Nanobody variants against bacterial acetoacetate decarboxylase

The target was a bacterial acetoacetate decarboxylase, possibly a single domain of it. The site consisted mainly of β-strands, with adjoining loops, and mixed hydrophobic side chains with serines, threonines and charged residues.

Target sequence: MSNHYEIQGQTVKLPVEVRDASSGTVMYRVDRQAACRIIPPEFEADESAPGQTQLCLVMVDYRDNDLGDYNEVGVVFFVRPKGQPEAEIGTYIHRLPVNQSFTQQAGLEIWGFPKTVEEIDFSVSENSATCVLTMGGEHALTLTLPRGGDAETAETPAVGYTLIEGSPHRIAFSRGGKQEGTHPGGDGVSLELGSHPMADELRSLGLPDLPPLLSSWSEHFFGTFGEVEKL

Starting nanobody: QWQLVESGGGLVQAGGSLRLSCTASGFSISNYNMGWYRQTAGNEREWVAWITTKGSTQYADSVKGRFTISRDNAKNTVYLQMNSLKPEDTAVYYCAALAPRGFDELFRIYWGQGTPVTVSS

A model of the two together, with the target as the first chain:
């Protein structure tokens, strides 16, 4: 029942607040059986169409965040807890490299997020953003996404799922943003996969050859990471 | 439970027209961006047309000038008017809704079951 955590000599209170960040995502439709070989057996991949599920790749530049200023890359699936077909669909984070030690420890200890400290080069041009991820000295991926948009998204609650000490848990969080855009199709999206085992996992799902379904960009995203509830 | 149901597909001669409909249940489309995708045998699903909550539209180059996407929020329905159809437009057409879901990534795409369109030469 604690909403306070001691991380590297600092107290972190829930909910953790993100006040300003840039975020880009790209979505792929992938074979569900292939995704199930990656997702822990405690969860079931959502079946968005017969035999298919969705994969998101995420890149984030946190500028004002209770956990600090850092970059993040995510490999994310949509799941339910196994054996609970009426449970709400939520995100499962398979990989979450970051380039800052404090957030790695906080994410792991509070939410069970699989954060690792890696090299991330996040660069922005007028119309695109590029993220270069190096893991363990090996190129893992380079992702370029179109940038831009003028929409606002109201802060909306959402659900995540995670494993903590082998047990499935639910995470409450929320997200909204300003200067957001959705970019259907694959125009402006580029994905290059390197030699790291994470790249091999993405190849097993058909990347980079699969066409993206859409990408999105948020110039000023905000939200909260809330409490964890054991299922 | 969110559901999208497409209708209006069928067999049509090249040069003809069809109007596809996609009716949503379990949510109001007024709050979501909507689109149409298509899939041919042996190929991946590809984007065709997109319409935002504010009514702005985008089209794939292969269909610009021939296809028109529209929405009727009162009927909870999205349409794809397809004119000057070509044999290469033959595909199963899927309605899509971009739904906010999940951590950091608030979007998941909901799909309909698809409606087949065959354009004969």
């Amino acid at each position: 029942m604690s909403n306070h955590y001691e991380i590297q000599g600092q107290t972190v209170k829930l909910p953790v607040e993100v006040r300003d960040a840039s975020s880009g995502t790209v979505m792929y439709r992938v074979d569900r059986q292939a995704a199930c070989r990656i997702i822990p057996p405690e969860f079931e991949a959502d079946e968005s169409a017969p035999g298919q599920t969705q994969l998101c790749l995420v890149m984030v530049d946190y500028r004002d965040n209770d956990l600090g200023d850092y970059n993040e890359v995510g490999v994310v699936f949509f799941v339910r807890p196994k054996g609970q077909p009426e449970a709400e669909i939520g995100t499962y984070i398979h990989r979450l490299p970051v380039n800052q030690s404090f957030t790695q420890q906080a994410g792991l200890e509070i939410w069970g997020f699989p954060k690792t400290v890696e090299e991330i080069d996040f660069s922005v041009s007028e119309n695109s953003a590029t993220c270069v991820l190096t893991m363990g000295g090996e190129h893992a991926l380079t992702l370029t996404l179109p940038r831009g948009g003028d929409a606002e998204t109201a802060e909306t609650p959402a659900v995540g799922y995670t494993l903590i000490e082998g047990s499935p848990h639910r995470i409450a969080f929320s997200r909204g943003g300003k200067q957001e855009g959705t970019h259907p199709g694959g125009d402006g999206v580029s994905l290059e996969l390197g030699s790291h085992p994470m790249a091999d996992e993405l190849r097993s799902l058909g990347l980079p050859d699969l066409p993206p379904l859409l990408s999105s960009w948020s110039e000023h995203f905000f939200g909260t990471f809330g409490e964890v509830e054991k299922l | 439970q969110w559901q999208l149901v497409e209708s209006g597909g069928g067999l049509v001669q090249a040069g003809g027209s069809l109007r596809l409909s996609c009716t949503a249940s379990g949510f109001s489309i007024s709050n979501y961006n909507m689109g149409w995708y298509r899939q041919t045998a042996g190929n991946e699903r590809e984007w065709v047309a997109w319409i935002t909550t504010k009514g702005s539209t985008q089209y794939a180059d292969s269909v610009k000038g021939r296809f028109t996407i529209s929405r009727d929020n009162a009927k909870n329905t999205v349409y794809l008017q397809m004119n000057s159809l070509k044999p290469e437009d033959t595909a199963v057409y899927y309605c899509a809704a971009l739904a906010p879901r999940g951590f950091d990534e608030l979007f998941r795409i909901y799909w309909g079951q698809g409606t087949p369109v065959t354009v004969s030469s």

The nanobody engaged the site largely through its third complementarity-determining region (CDR3). Numbering is sequential along each chain rather than by an antibody scheme, and residues are the binder's unless marked as the target's. All structures and binding effects described here were predicted by computation, and none was measured.

1. The first candidate carried E105T, replacing a CDR3 glutamate that only grazed target S23, T25, T91 and S216. It was predicted to strengthen binding greatly and became the baseline. T105 hydrogen-bonded to target T25 and S216 and rested against target S218. A short hydroxyl side chain probably suited these small polar residues better than an unpaired carboxylate.

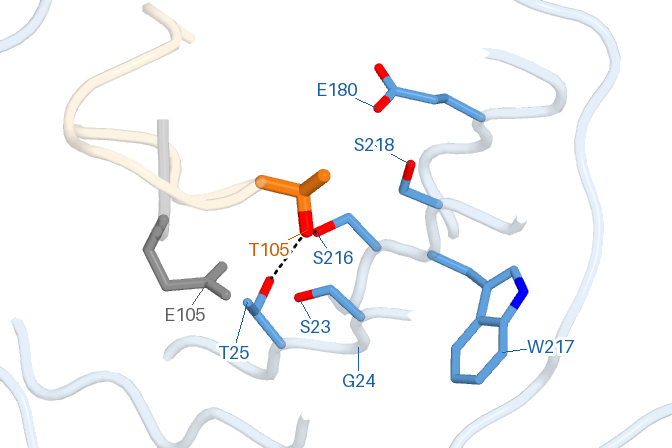
E105T near target S23, T25, S216 and S218, with the old side chain gray, the new one orange and target residues blue. Dashes in these pictures mark polar contacts in a single prediction; the description keeps to bonds found in a majority of the models.

2. F107N+R108N replaced two CDR3 residues: F107 lay against target T182 and S216, while R108 formed a salt bridge with target D46 and touched target S48, F78 and I89. The candidate came out behind in the prediction. N108 hydrogen-bonded to target D46 and Q54, but N107 made little contact. Lost packing, the lost salt bridge or both may have been responsible.

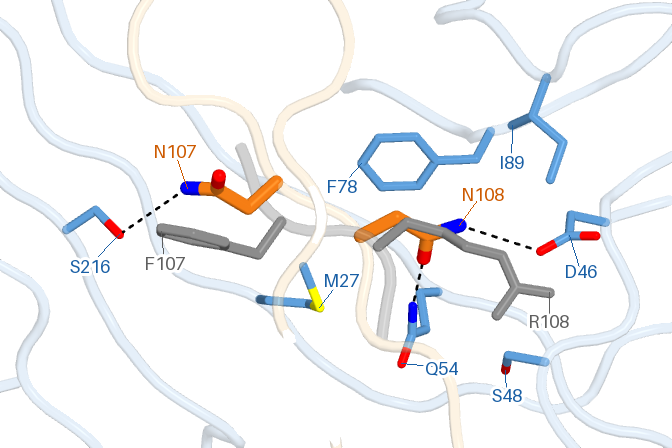
F107N+R108N with target M27, D46, Q54 and F78.

3. T105Y exchanged the threonine bonded to target T25 and S216 for an aromatic residue. This was expected to reduce affinity. Y105 lay against target T91 and R175 without those hydrogen bonds, suggesting that the ring carried its hydroxyl too far away.

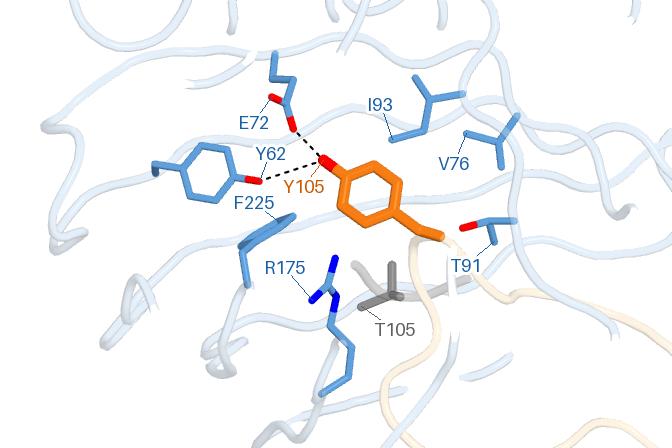
T105Y near target T91 and R175, with the old binder overlaid on the new pose.

4. N33F+F107M altered a CDR1 asparagine at the edge of target T182 and the ring resting on target T182 and S216. By the model, this candidate was far less likely to bind. It could not be placed reliably, so no contacts explained the result.

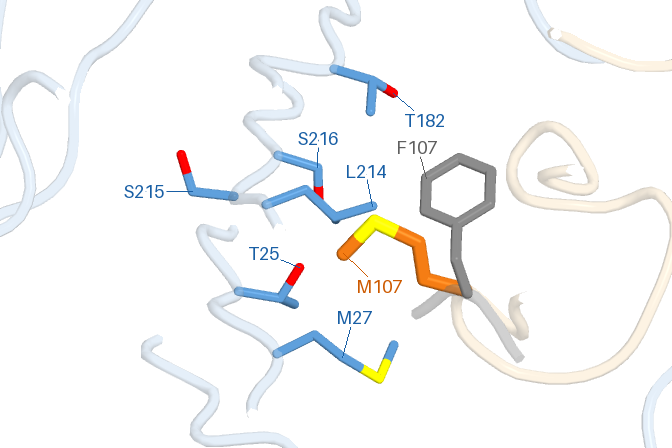
F107M with target T25, M27, T182 and S216.

5. F103L+L106H changed two hydrophobic CDR3 residues. The neighbors of F103 included target F173, F221 and F225, while L106 touched target T25, C56 and V58. The pair was far inferior by the score. The binder shifted, L103 only brushed target R175, and H106 found no stable partner. Losing either hydrophobic contact could have unseated the loop.

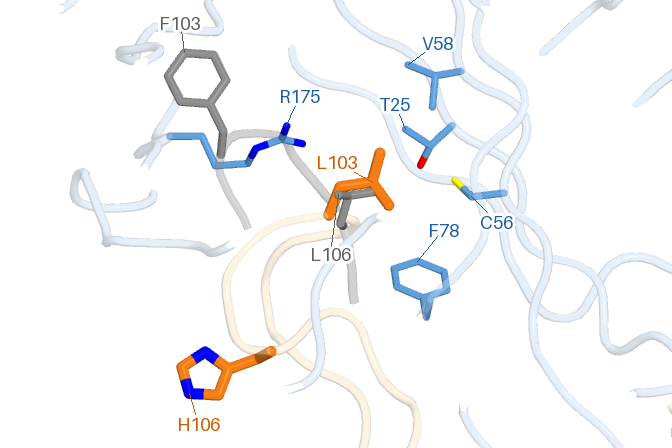
F103L+L106H with target T25, C56, V58 and R175, the old binder superimposed on the new pose.

6. F107Q put an amide in place of the ring beside target T182 and S216. It was predicted to weaken binding. Q107 hydrogen-bonded to target S216, but the pose changed and F103 left target F173. The hydrogen bond apparently did not make up for the ring's packing.

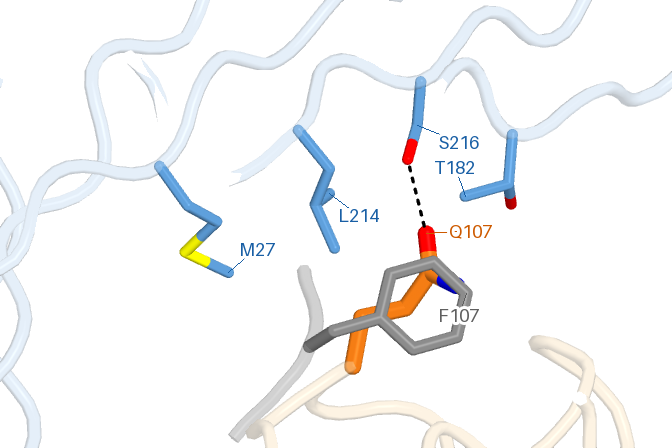
F107Q with target M27, T182, L214 and S216.

7. F103K+D104E replaced the ring among the target phenylalanines and the adjacent aspartate, which hydrogen-bonded to target S23 and, through a backbone contact, target R175. The candidate fell behind in the prediction. In a shifted pose, K103 merely skimmed target E88 and P157, as E104 did target I89. Lysine plausibly suited the aromatic pocket poorly, although its effect was not isolated.

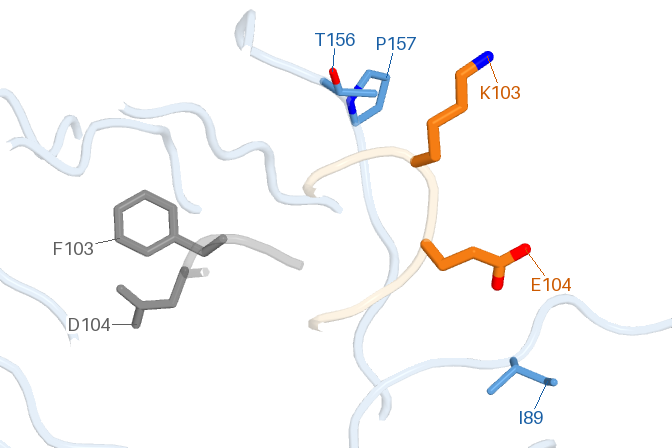
F103K+D104E with target I89, T156 and P157, the old binder overlaid on the new pose.

8. F103Y+T105R added a hydroxyl to the ring beside target F173 and F225 and replaced the threonine bonded to target T25 and S216. The pair was expected to enhance affinity and became the baseline. Y103 sat against target I93, F173 and F225. R105 formed a salt bridge with target E180, a hydrogen bond to target T182, and backbone hydrogen bonds with target T25 and S216. Either the altered ring packing or the new polar contacts could have helped.

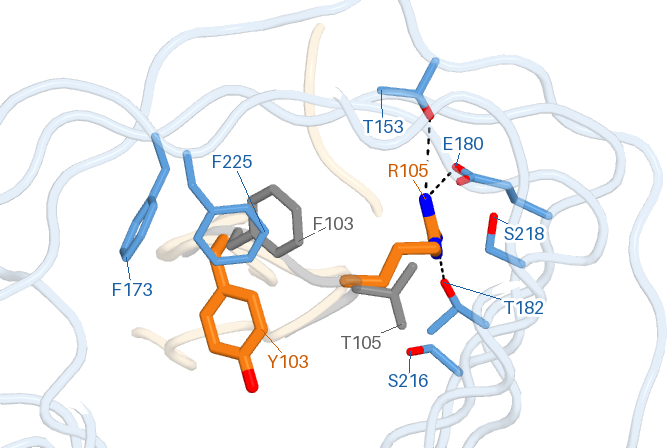
F103Y+T105R with target F173, E180, T182 and F225.

9. Y103D+D104E exchanged the tyrosine contacting target I93, F173 and F225 and the aspartate bonded to target S23. Binding was predicted to weaken sharply. The binder moved, and neither new residue held a lasting contact. The cost of burying a carboxylate among hydrophobic residues was a likely contributor.

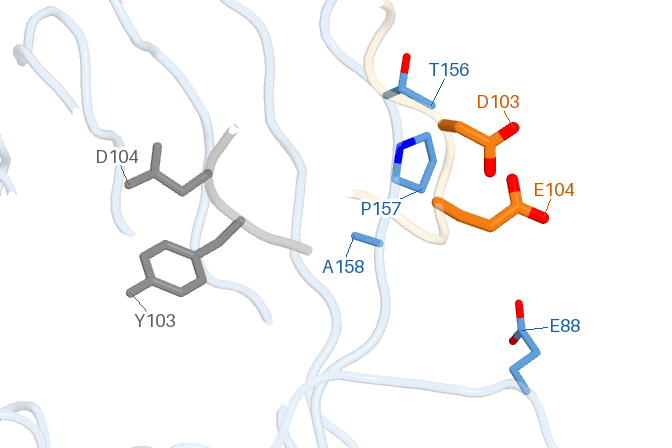
Y103D+D104E with target E88, T156 and P157, the old binder superimposed on the new pose.

10. N33D+G102D replaced the asparagine grazing target T182 and a CDR3 glycine that made a backbone hydrogen bond with target R175. This candidate was inferior by the score. D33 remained marginal, D102 had no consistent partner, and the shifted pose drew Y103 away from target I93 and F225. The loop may have needed glycine's flexibility, though the replacements were not tested separately.

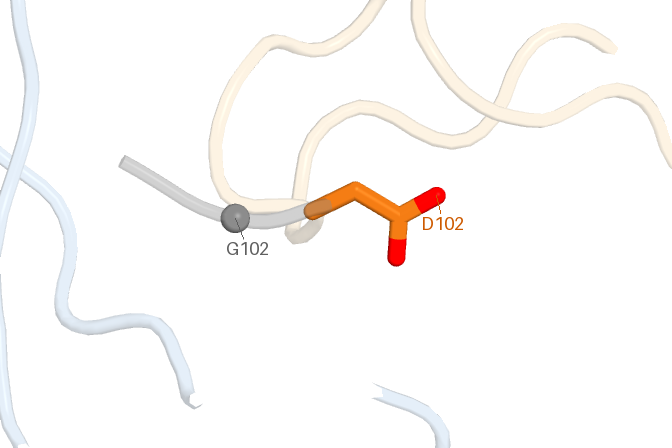
G102D, with the old binder overlaid on the new pose and no target residue near enough to draw.

11. R101L+D104G changed a CDR3 arginine lying on target F78 and the aspartate contacting target S23 and F221. Predicted binding was essentially unchanged, and the baseline was retained. L101 touched target F78 and I89, while G104 scarcely reached target F221. Both original side chains seemed dispensable, unless a gain offset a loss.

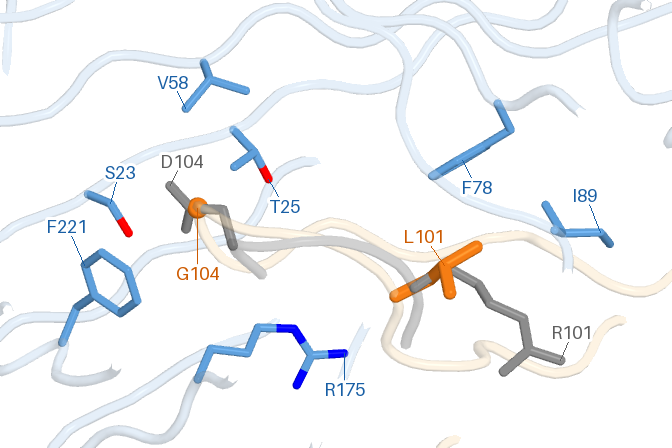
R101L+D104G with target S23, F78, I89 and F221.

12. Y103I substituted a branched aliphatic side chain for the ring against target I93, F173 and F225. It came out far behind in the prediction. The binder was displaced, leaving I103 in glancing contact with target T156. Hydrophobicity alone appeared insufficient without a ring's reach and flat shape.

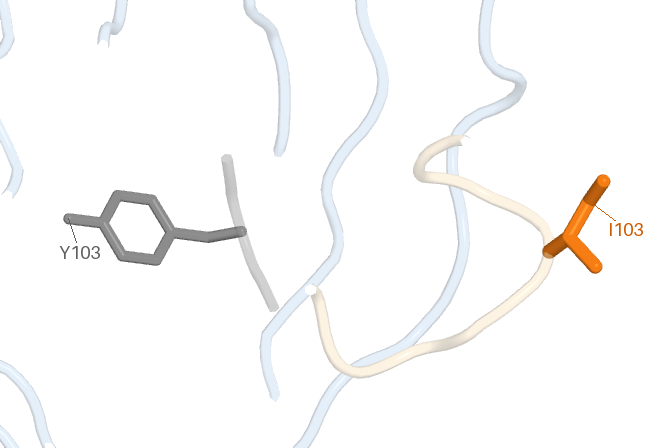
Y103I, with the old binder superimposed on the new pose and no target residue within drawing range.

13. R105T+L106V removed the arginine paired with target E180 and shortened the leucine touching target T25, C56, V58, V76 and F78. The candidate was superior by the score and became the baseline. T105 hydrogen-bonded to target S23 and T25. V106 fitted against target C56, V76, F78 and T91 and made a backbone hydrogen bond with target R175. N33 and the CDR2 residue W50 gained hydrogen bonds to target T182, suggesting that the smaller pair let the binder settle more closely.

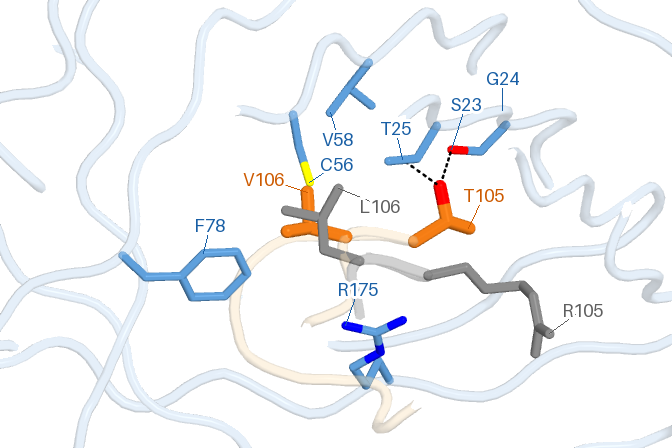
R105T+L106V with target S23, T25, C56, F78 and R175.

14. D104L+T105Q replaced the aspartate, now bonded to target S23 and Y62 but near the like-charged target E72, and the threonine bonded to target S23 and T25. The prediction was about level, so the baseline stood. L104 touched target F221 and Q105 touched target S23 and S218, both keeping backbone hydrogen bonds. Relief of repulsion may have balanced the lost side-chain bonds.

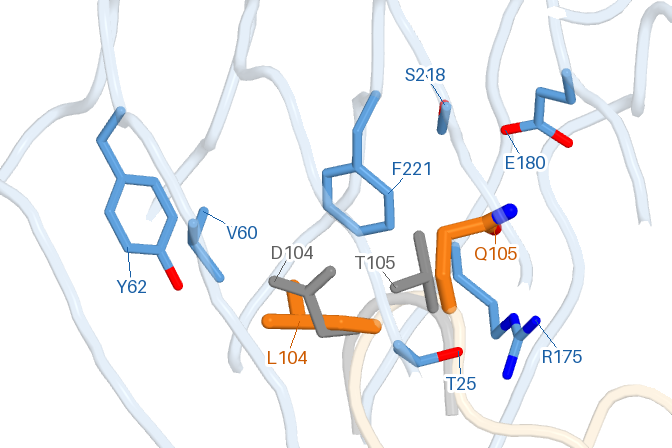
D104L+T105Q with target T25, Y62, S218 and F221.

15. T105R+I109A exchanged the same threonine and truncated a CDR3 isoleucine resting on target M27 and L214. This was expected to reduce affinity substantially. R105 paired with target E180 but lay near the positive target R175, and A109 kept only a backbone hydrogen bond with target Q54. Because R105 had been tolerated in candidate 8, lost packing at position 109 was a plausible cause, although arginine might have fitted less well beside V106.

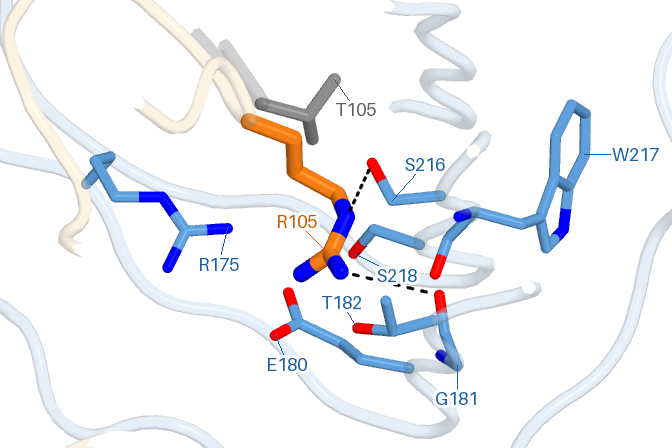
T105R with target R175, E180, S216 and S218.

16. Y103R replaced the tyrosine, now enclosed by target V58, V76, I93, L96, F173 and F225 and hydrogen-bonded to target E72. The candidate was much less likely to bind, by the model. R103 formed a salt bridge with target E72, hydrogen-bonded to target Y62 and kept some packing, but R101 and G102 lost their backbone bonds with target R175. The ion pair probably could not repay the burial of a charge and the loss of the ring.

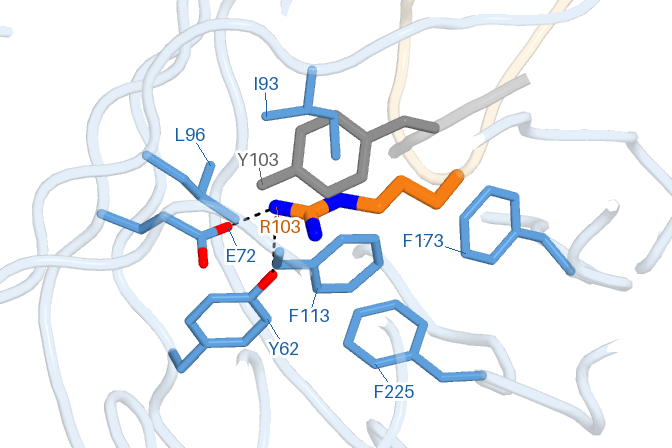
Y103R with target Y62, E72, L96, F173 and F225.

Candidate 13 ranked highest overall. It differed from the start by F103Y+E105T+L106V and came out far ahead of it in the prediction, with a confidently modelled interface.

Final nanobody: QWQLVESGGGLVQAGGSLRLSCTASGFSISNYNMGWYRQTAGNEREWVAWITTKGSTQYADSVKGRFTISRDNAKNTVYLQMNSLKPEDTAVYYCAALAPRGYDTVFRIYWGQGTPVTVSS

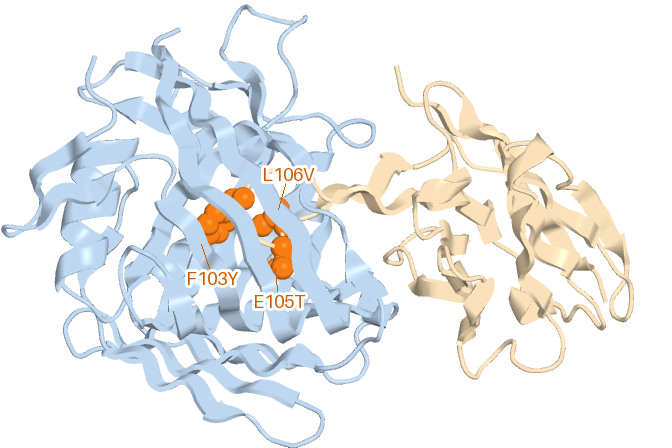
The final complex, with the target pale blue, the binder pale orange and side chains differing from the start as orange spheres.

The predictions favored an interface carried by CDR3, with an aromatic residue at 103 against target I93, F173 and F225. They also favored a small hydroxyl side chain at 105, facing target S23 and T25, paired with a compact hydrophobic residue at 106. Phenylalanine was preferred at 107, while support for keeping G102, R108 and I109 came only from paired replacements. Positions 101 and 104 appeared more permissive. Framework residues Y37, W47 and W111 added packing but were never varied. The predictions argued against aliphatic or charged residues at 103, glutamate or tyrosine at 105, and trading the rings at 103 or 107 for a new salt bridge or hydrogen bond.